# A minibinder against the strand edge of a bacterial phosphoribosyltransferase

The binder covers an exposed β-strand on a bacterial phosphoribosyltransferase, along with the helices on either side and the loop that follows it. It is a 73-residue minibinder that pairs its second strand with the target's and rests its first helix alongside. All structures and binding effects here are computed, and none has been measured.

Target sequence: MFYNREDAGQQLAHSLKKYQNKNAIILAVPRGGVPIGKVVAKTLGLPLDIILTKKIGHPGNKEYAIGAVGLDGSYFTKEVDMIPEVYIEQEVENVRAALRHRYEQYMHKKTPLNLHNKTVIIVDDGIATGSTLLATIKIARKKGASSVIIAAPVAPPQAIKKLADAADEVVCLETHPDFNAVGQYYRHFDQVSDEEVSAMLND

Starting binder: MAELVLRNLDDEEFDRAVRVIERVLKENGVESPSLIVGKKGGKYDIELILPYQRNLSDEDLEEIIEEIRRELQ

A model of the two together, with the target as the first chain:
């Protein structure tokens, strides 16, 4: 049981001590990952950025993911070959524009850090299914990351297995086979506002 | 501090290892473990790290690691 995200971040930083002063970048997943990523980055003396990813759904069933888009880079499953190219092009453009707007909202005038040949440590406040983080790993590799680490205070074993297929390592503090929701493992798990995210990233 | 390294686990061995680890650590009141998981050649590796515990000595932590190892045999 973590007291709050800052407490979890302090504990997570301890588990990531081998990356202290390495060629590495902390990428926090907004919004809940930002308070944790900030603590980790400060503790390890590593640069901090955010990573934004959105899955793209099948036109006939939006819950069925056919790919994902980041600020730069994208990937698609084989099913995309059977989908009209105009749908894909429009979805990518719309999603990327929205992600770029969110990045500017949080980061103001800052530009994204260059991931080329970096160890990238992607931090979230917990992992439920891992499907969005799986997409995020693939986007980070497309952006040139040489190594991709997933770090979260809590995750179920099935999510750890899924992410281990794509990441170089998955670092977790607590794993629970009977996992229901991330917030169950925090005493205080308030929603993190956009204003709080922006303040943490620009202080 | 104590460590356990498990290598070349298939899916079923991974699930069992995590279940045993979770149970034994809970029974012994271990706080803030670190679980590091990688996959290579279709098999899983697990590294479990037990950091300094206020109420458990290094010898206690090593005994806990040995309990886990014994149960996984």
């Amino acid at each position: 049981m973590f007291y709050n995200r800052e407490d979890a971040g302090q504990q997570l930083a301890h588990s990531l001590k081998k990356y202290q002063n390495k060629n590495a970048i902390i990428l926090a997943v907004p919004r809940g990952g930002v308070p944790i990523g900030k603590v980790v980055a400060k503790t390890l003396g590593l640069p901090l950025d955010i990573i934004l990813t959105k899955k793209i759904g099948h036109p006939g069933n939006k819950e069925y993911a056919i790919g994902a888009v980041g600020l730069d880079g994208s990937y698609f499953t084989k099913e995309v070959d059977m989908i009209p190219e105009v749908y894909i092009e429009q979805e990518v453009e719309n999603v990327r524009a929205a992600l770029r707007h969110r990045y500017e909202q949080y980061m103001h005038k800052k530009t994204p850090l260059n991931l080329h040949n970096k160890t990238v440590i992607i931090v979230d406040d917990g992992i439920a299914t891992g499907s969005t983080l799986l997409a995020t790993i693939k986007i980070a590799r497309k952006k040139g990351a040489s190594s991709v680490i997933i770090a979260a205070p809590v995750a179920p074993p099935q999510a750890i297995k899924k992410l281990a297929d794509a990441a170089d390592e998955v670092v977790c503090l607590e794993t629970h086979p009977d996992f229901n929701a991330v917030g169950q493992y925090y005493r205080h798990f308030d929603q993190v506002s956009d204003e709080e995210v922006s303040a943490m990233l620009n202080d | 501090m104590a460590e356990l390294v498990l290598r070349n686990l298939d899916d079923e061995e991974f699930d069992r290892a995590v279940r045993v680890i979770e149970r034994v650590l809970k029974e012994n009141g271990v706080e803030s473990p670190s679980l590091i998981v990688g996959k290579k050649g279709g098999k899983y590796d697990i590294e479990l790290i037990l950091p300094y515990q206020r109420n458990l000595s290094d010898e206690d932590l090593e005994e806990i690691i040995e309990e886990i190892r014994r149960e996984l045999q």

Binder Leu35 and Val37 make backbone hydrogen bonds with target Cys172 and Val170, while binder Lys39 forms a salt bridge with target Asp165. Each mutant is built on the best design so far, the current lead, and compared with it. All swaps are in the binder.

## The Lys161 patch and the paired strands

Asp11Asn/Tyr44Phe changes a helix 1 residue that grazes target Lys161 and a strand 3 residue that rests on target Lys161 and Ala164. Predicted binding is about level with the current lead, and neither swap is kept. Both new residues make the old contacts, suggesting that the ring at 44 can pack without its hydroxyl.

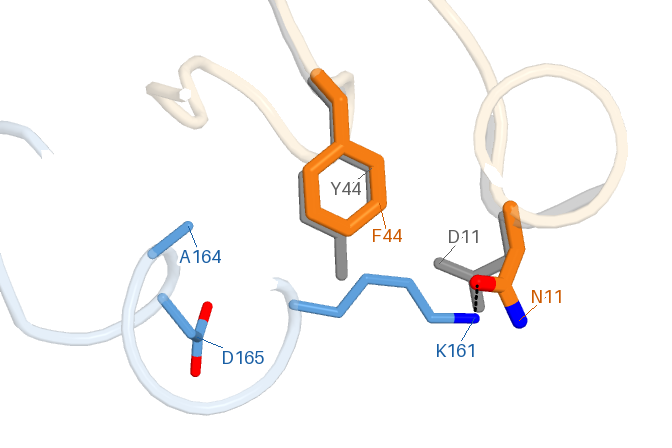
Asp11Asn/Tyr44Phe near target Lys161, Ala164 and Asp165, with old side chains gray, new ones orange and target residues blue. Dashes in these pictures mark polar contacts in a single prediction; the description keeps to bonds found in a majority of the models.

Ile36Met alters the strand 2 residue lying against target Glu169 and Val171. Introducing it decreases predicted affinity. Methionine reaches the same partners, and binder Tyr44 even gains a hydrogen bond to target Asp165. The likely cost is flexibility: β-branched isoleucine suits a strand and has less motion to lose on binding.

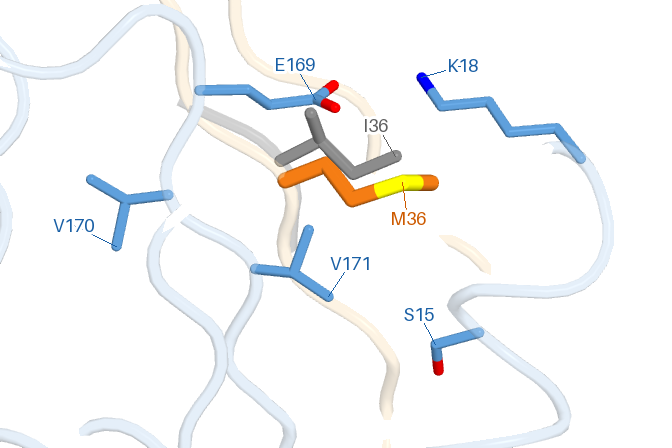
Ile36Met among target Ser15, Lys18, Glu169, Val170 and Val171.

Asp15Gln/Ile36Asn replaces that isoleucine together with the helix 1 aspartate that salt-bridges target Lys161. The pair is predicted to strongly disfavor complex formation, and no reliable binding mode emerges. Losing the charge pair or putting an amide against target Val171 could each be responsible.

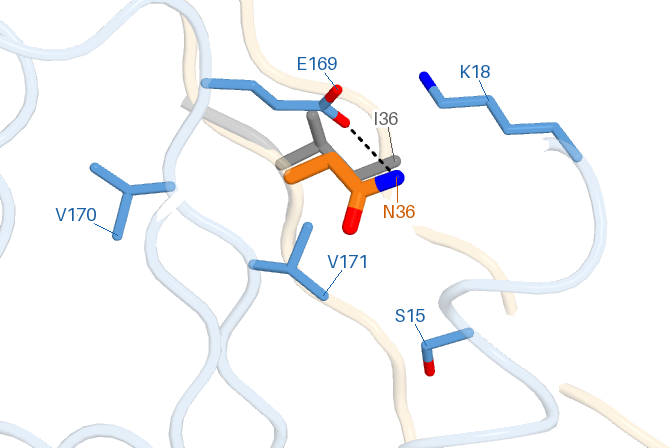
Ile36Asn among target Ser15, Lys18, Glu169, Val170 and Val171.

Asp15Lys changes only that partner of target Lys161. Under this swap, modelled binding is far worse, again without a dependable placement. Like charges now stand in for a salt bridge, so this result and the previous one both fit a need for an acid at 15.

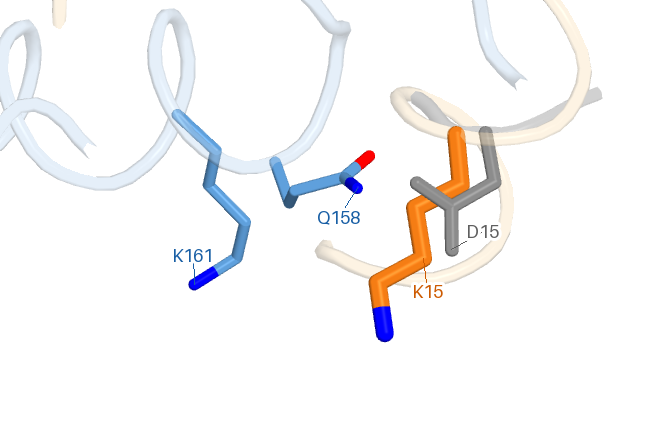
Asp15Lys beside target Gln158 and Lys161.

Tyr44Phe/Leu56His revisits the ring on target Lys161 and Ala164 and changes a loop residue with no consistent target contact. This mutant is predicted to be the stronger binder and becomes the current lead. Phe44 keeps both contacts, His56 stays clear of the target, and binder Asp11 now settles against target Lys161. The contacts do not show which swap helps, and Phe44 brought no gain alongside Asn11.

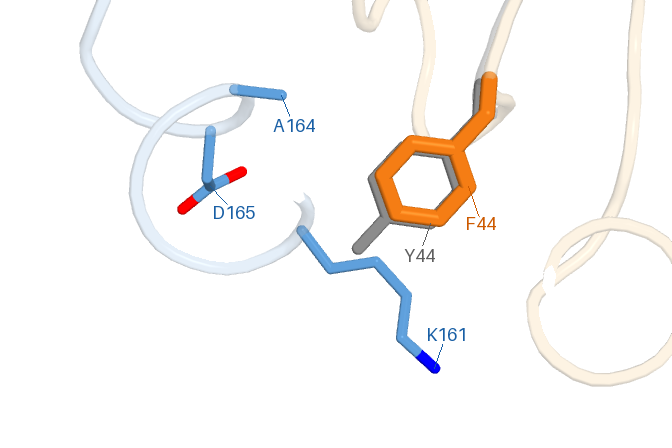
Tyr44Phe beside target Lys161, Ala164 and Asp165.

Asp11Leu/Phe44Trp replaces an aspartate that now packs and salt-bridges with target Lys161, plus the ring over target Lys161 and Ala164. Predicted binding falls sharply, and the binder cannot be placed with confidence. The lost charge pair, the bulkier ring or both may be the cause.

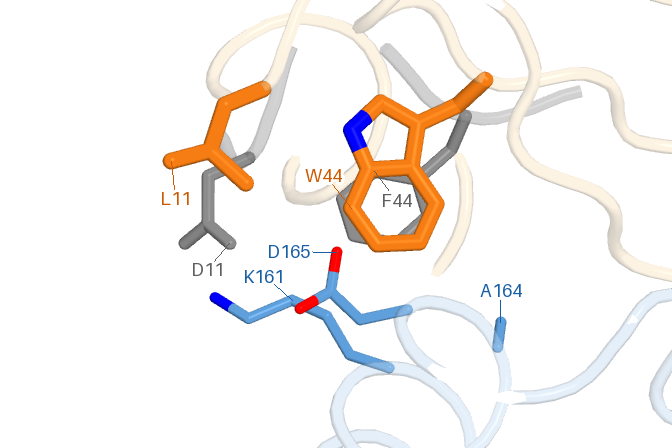
Asp11Leu/Phe44Trp near target Lys161, Ala164 and Asp165.

## Strand 2 and its neighbors around target Ser15 and Glu174

Pro33Lys sits in the loop before strand 2, where the proline just brushes target Leu173. Introducing it increases predicted affinity, and it joins the current lead. Lys33 forms a salt bridge with target Glu174, while binder Ser32 loses its hydrogen bond to target Gln11. The long, positive side chain probably gains more from the acid than that bond was worth.

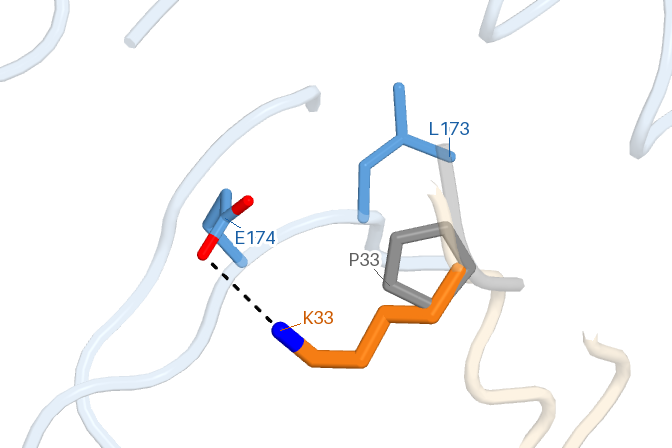
Pro33Lys beside target Leu173 and Glu174.

Ile36Phe/Phe44Trp enlarges the residue on target Glu169 and Val171 and the one on target Lys161 and Ala164. In the model, this strongly disfavors complex formation. Phe36 additionally reaches target Ser15 and Trp44 reaches target Asp165. However, binder Asp11 loses its salt bridge, and binder Leu35 and Lys39 slip off target Thr175 and Ala164, respectively. The added bulk may shift how the binder sits, though neither swap is isolated.

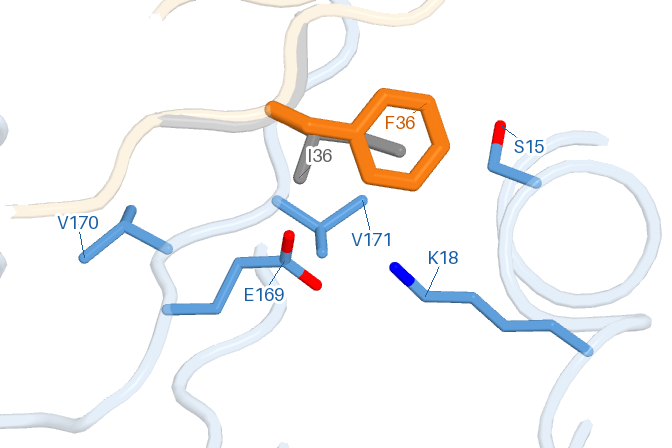
Ile36Phe among target Ser15, Lys18, Glu169, Val170 and Val171.

Glu31Leu/Ser34Asp changes a loop residue at the fringe of target Glu174 and the strand 2 serine that hydrogen-bonds to target Ser15. Under these swaps, predicted binding is far worse. Leu31 makes no lasting contact, while Asp34 keeps the hydrogen bond and adds packing on the same serine. These contacts do not explain the drop, although aspartate is generally a poor strand former.

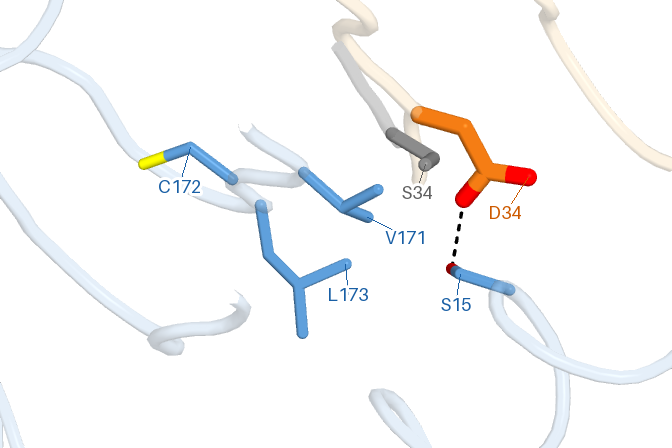
Ser34Asp near target Ser15, Val171, Cys172 and Leu173.

Glu22Lys/Phe44His replaces a helix 1 glutamate, which rests on target Thr175 close to the like-charged Glu174, and the ring on target Lys161 and Ala164. This mutant is predicted to be much the weaker binder, with no trustworthy docked structure. Charge alone would seem to favor lysine near target Glu174, so it may fit poorly there, or the more polar histidine may pack badly at 44.

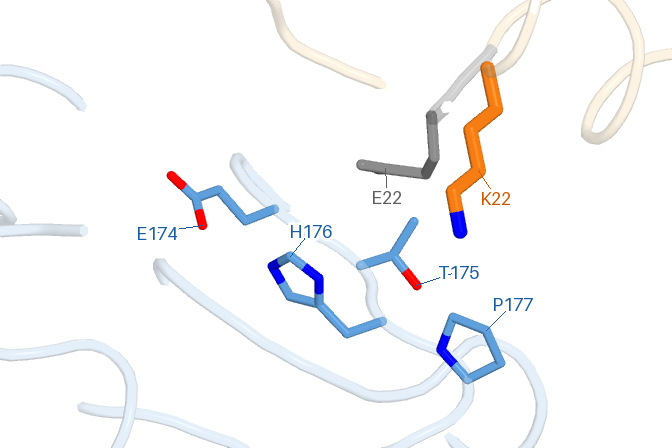
Glu22Lys near target Glu174, Thr175, His176 and Pro177.

Ser34Thr adds a methyl group to the binder's hydrogen-bond partner for target Ser15. Computed binding is essentially flat, so serine stays. Threonine preserves the bond and packs against target Ser15, suggesting room for the methyl but little reward for it.

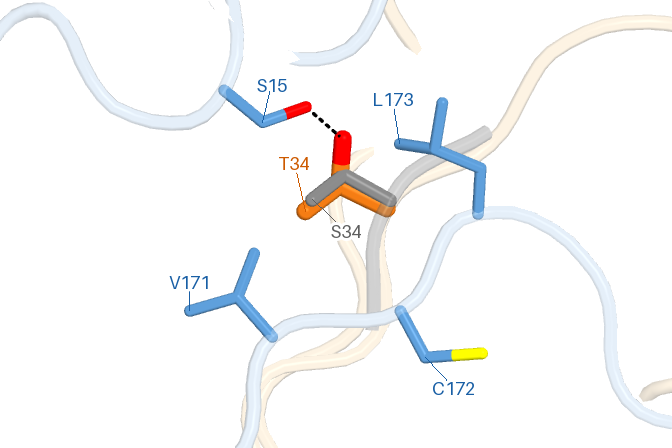
Ser34Thr near target Ser15, Val171, Cys172 and Leu173.

Phe14His/Glu31Lys changes the helix 1 ring against target Lys161 and the loop residue skimming target Glu174. Introducing the pair decreases predicted affinity. Both new residues keep the old contacts, but binder Lys33 trades its salt bridge for a hydrogen bond to target Thr175, and binder Phe44 leaves target Ala164. Histidine may cover the lysine's hydrocarbon stem less well, or Lys31 may disturb the nearby Lys33.

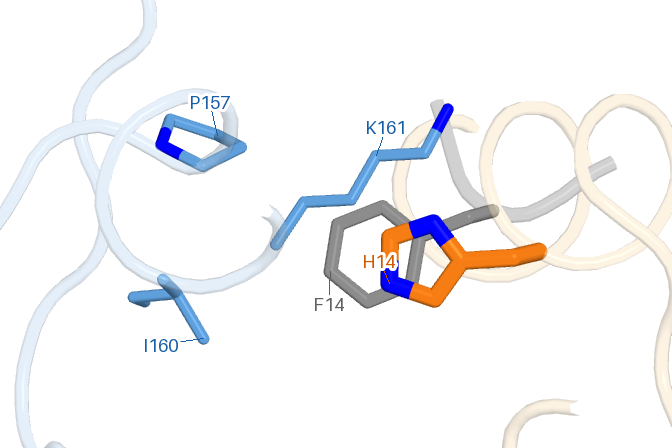
Phe14His beside target Pro157, Ile160 and Lys161.

Ser34Tyr/Pro51His replaces the serine bonded to target Ser15 and a loop proline in faint contact with target His14. The pair likely disfavors complex formation in the model. Tyr34 lies against target Ser15 and Leu173 without the hydrogen bond, and His51 packs on target His14. The added packing may not repay the lost bond or the proline's rigidity.

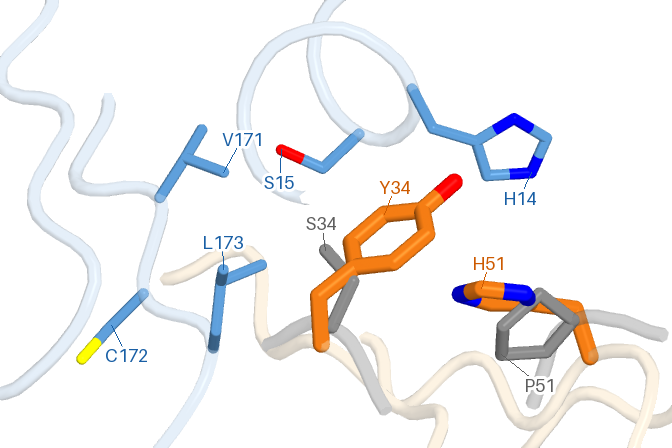
Ser34Tyr/Pro51His near target His14, Ser15, Val171, Cys172 and Leu173.

## Helix 1 and the far half of strand 2

Phe14Ile/Glu22Lys alters two helix 1 residues, one on target Lys161 and the other on target Thr175 near Glu174. Under these swaps, modelled binding is far worse and the binder's position is uncertain. Both mutants carrying Lys22 behave this way, which casts suspicion on it, but each also replaces a phenylalanine that packs on target Lys161.

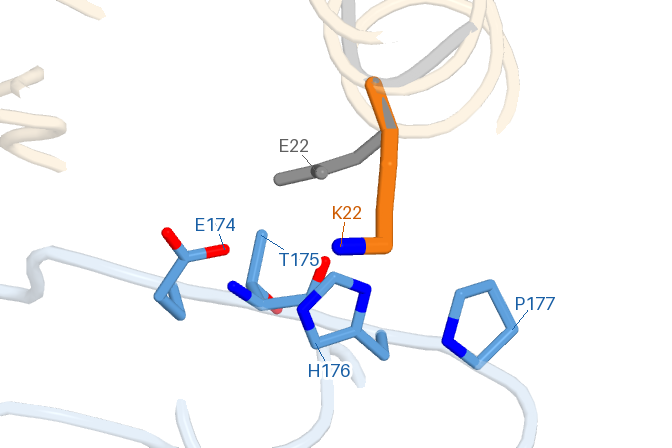
Glu22Lys, overlaid on the current lead's pose, near target Glu174, Thr175, His176 and Pro177.

Glu22Val/Gly38Arg changes that same glutamate and a strand 2 glycine that scarcely meets target Ala164 and Asp168. This mutant is predicted to be the stronger binder and becomes the current lead. Val22 keeps the packing on target Thr175 without an acid beside Glu174, though binder Leu35 loses its touch on Thr175. Arg38 packs and salt-bridges with target Glu169, despite the positive target Lys18 nearby. Relieved repulsion with a compact side chain, the new charge pair or both could explain the gain.

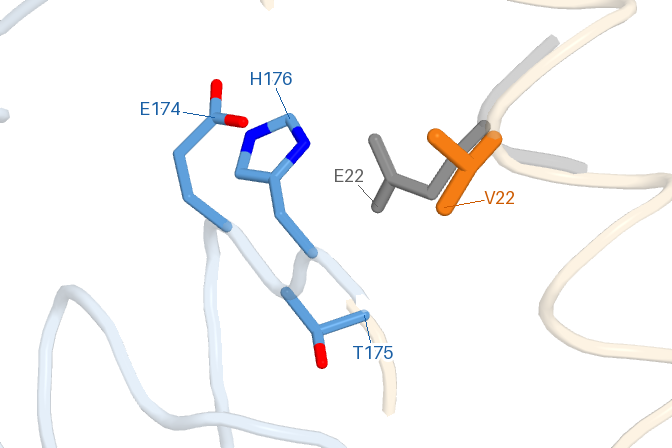
Glu22Val near target Glu174, Thr175 and His176.

Lys33Tyr/Val37Tyr replaces the salt-bridge partner of target Glu174 and the strand 2 valine that packs on target Ile160 and pairs with Val170. Predicted binding goes down. Tyr33 merely rests on target Glu174. Tyr37 keeps the valine's contacts and extends to hydrogen-bond with target Thr175, while helix 1 gains contacts with target Thr175 and Pro177. The lost salt bridge, or crowding at 37, may outweigh these additions.

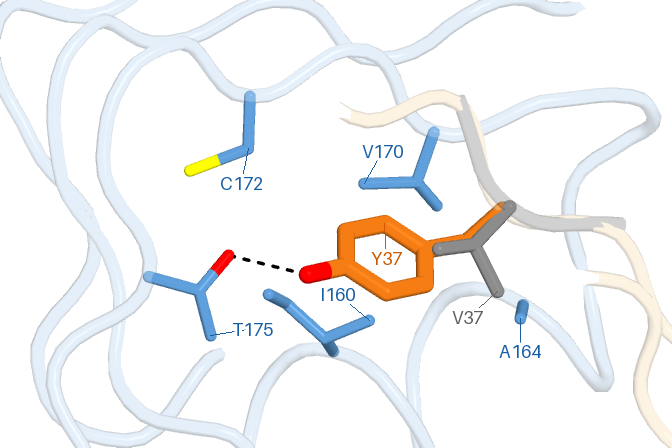
Val37Tyr among target Ile160, Ala164, Val170, Cys172 and Thr175.

Val37Thr/Pro51Asp changes the valine on target Ile160 and Val170 and the proline near target His14. Introducing the pair decreases predicted affinity. Thr37 retains the packing and backbone bond, and Asp51 hydrogen-bonds to target His14. A hydroxyl against nonpolar Ile160 may be costly, as may a loop without its proline.

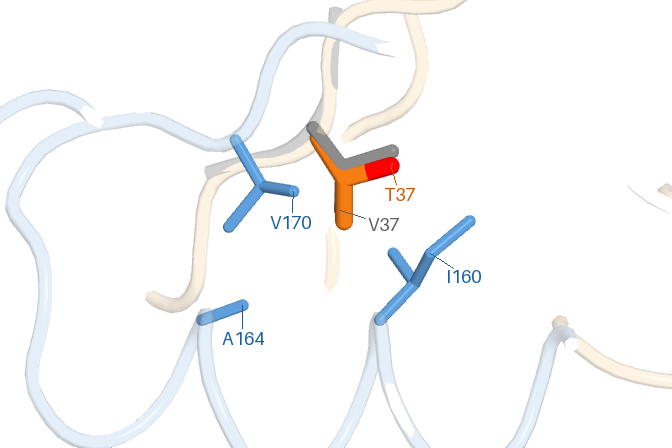
Val37Thr beside target Ile160, Ala164 and Val170.

## What this surface asks of a binder

The best design carries Glu22Val, Pro33Lys, Gly38Arg, Tyr44Phe and Leu56His. It is predicted to bind far better than the start, with a confidently modelled interface.

Final binder: MAELVLRNLDDEEFDRAVRVIVRVLKENGVESKSLIVRKKGGKFDIELILPYQRNHSDEDLEEIIEEIRRELQ

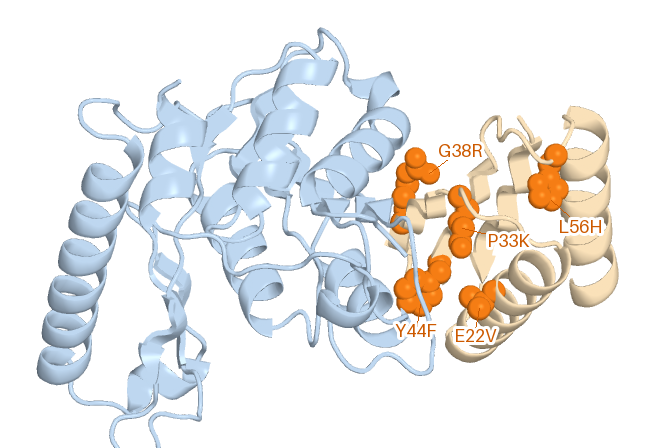
The final complex, with the target pale blue, the binder pale orange and side chains that differ from the start as orange spheres.

The predictions favor keeping the backbone pairing of binder Leu35 and Val37 with target Cys172 and Val170, with β-branched, nonpolar side chains at 36 and 37. Around target Lys161, they favor acids at binder positions 15 and 11 and phenyl rings at 14 and 44. They also favor positive residues at 33, 38 and 39, facing target Glu174, Glu169 and Asp165. A small hydroxyl at 34 suits target Ser15, and valine at 22 suits target Thr175.

The clearest swaps to avoid are lysine at 15 and methionine at 36, each tested alone. Lysine at 22, tryptophan at 44, large rings along strand 2 and replacements for Pro51 appear only in mutants predicted to bind worse, but always with a second swap. Across this surface, the predictions favor matched charges and snug side chains over extra bulk.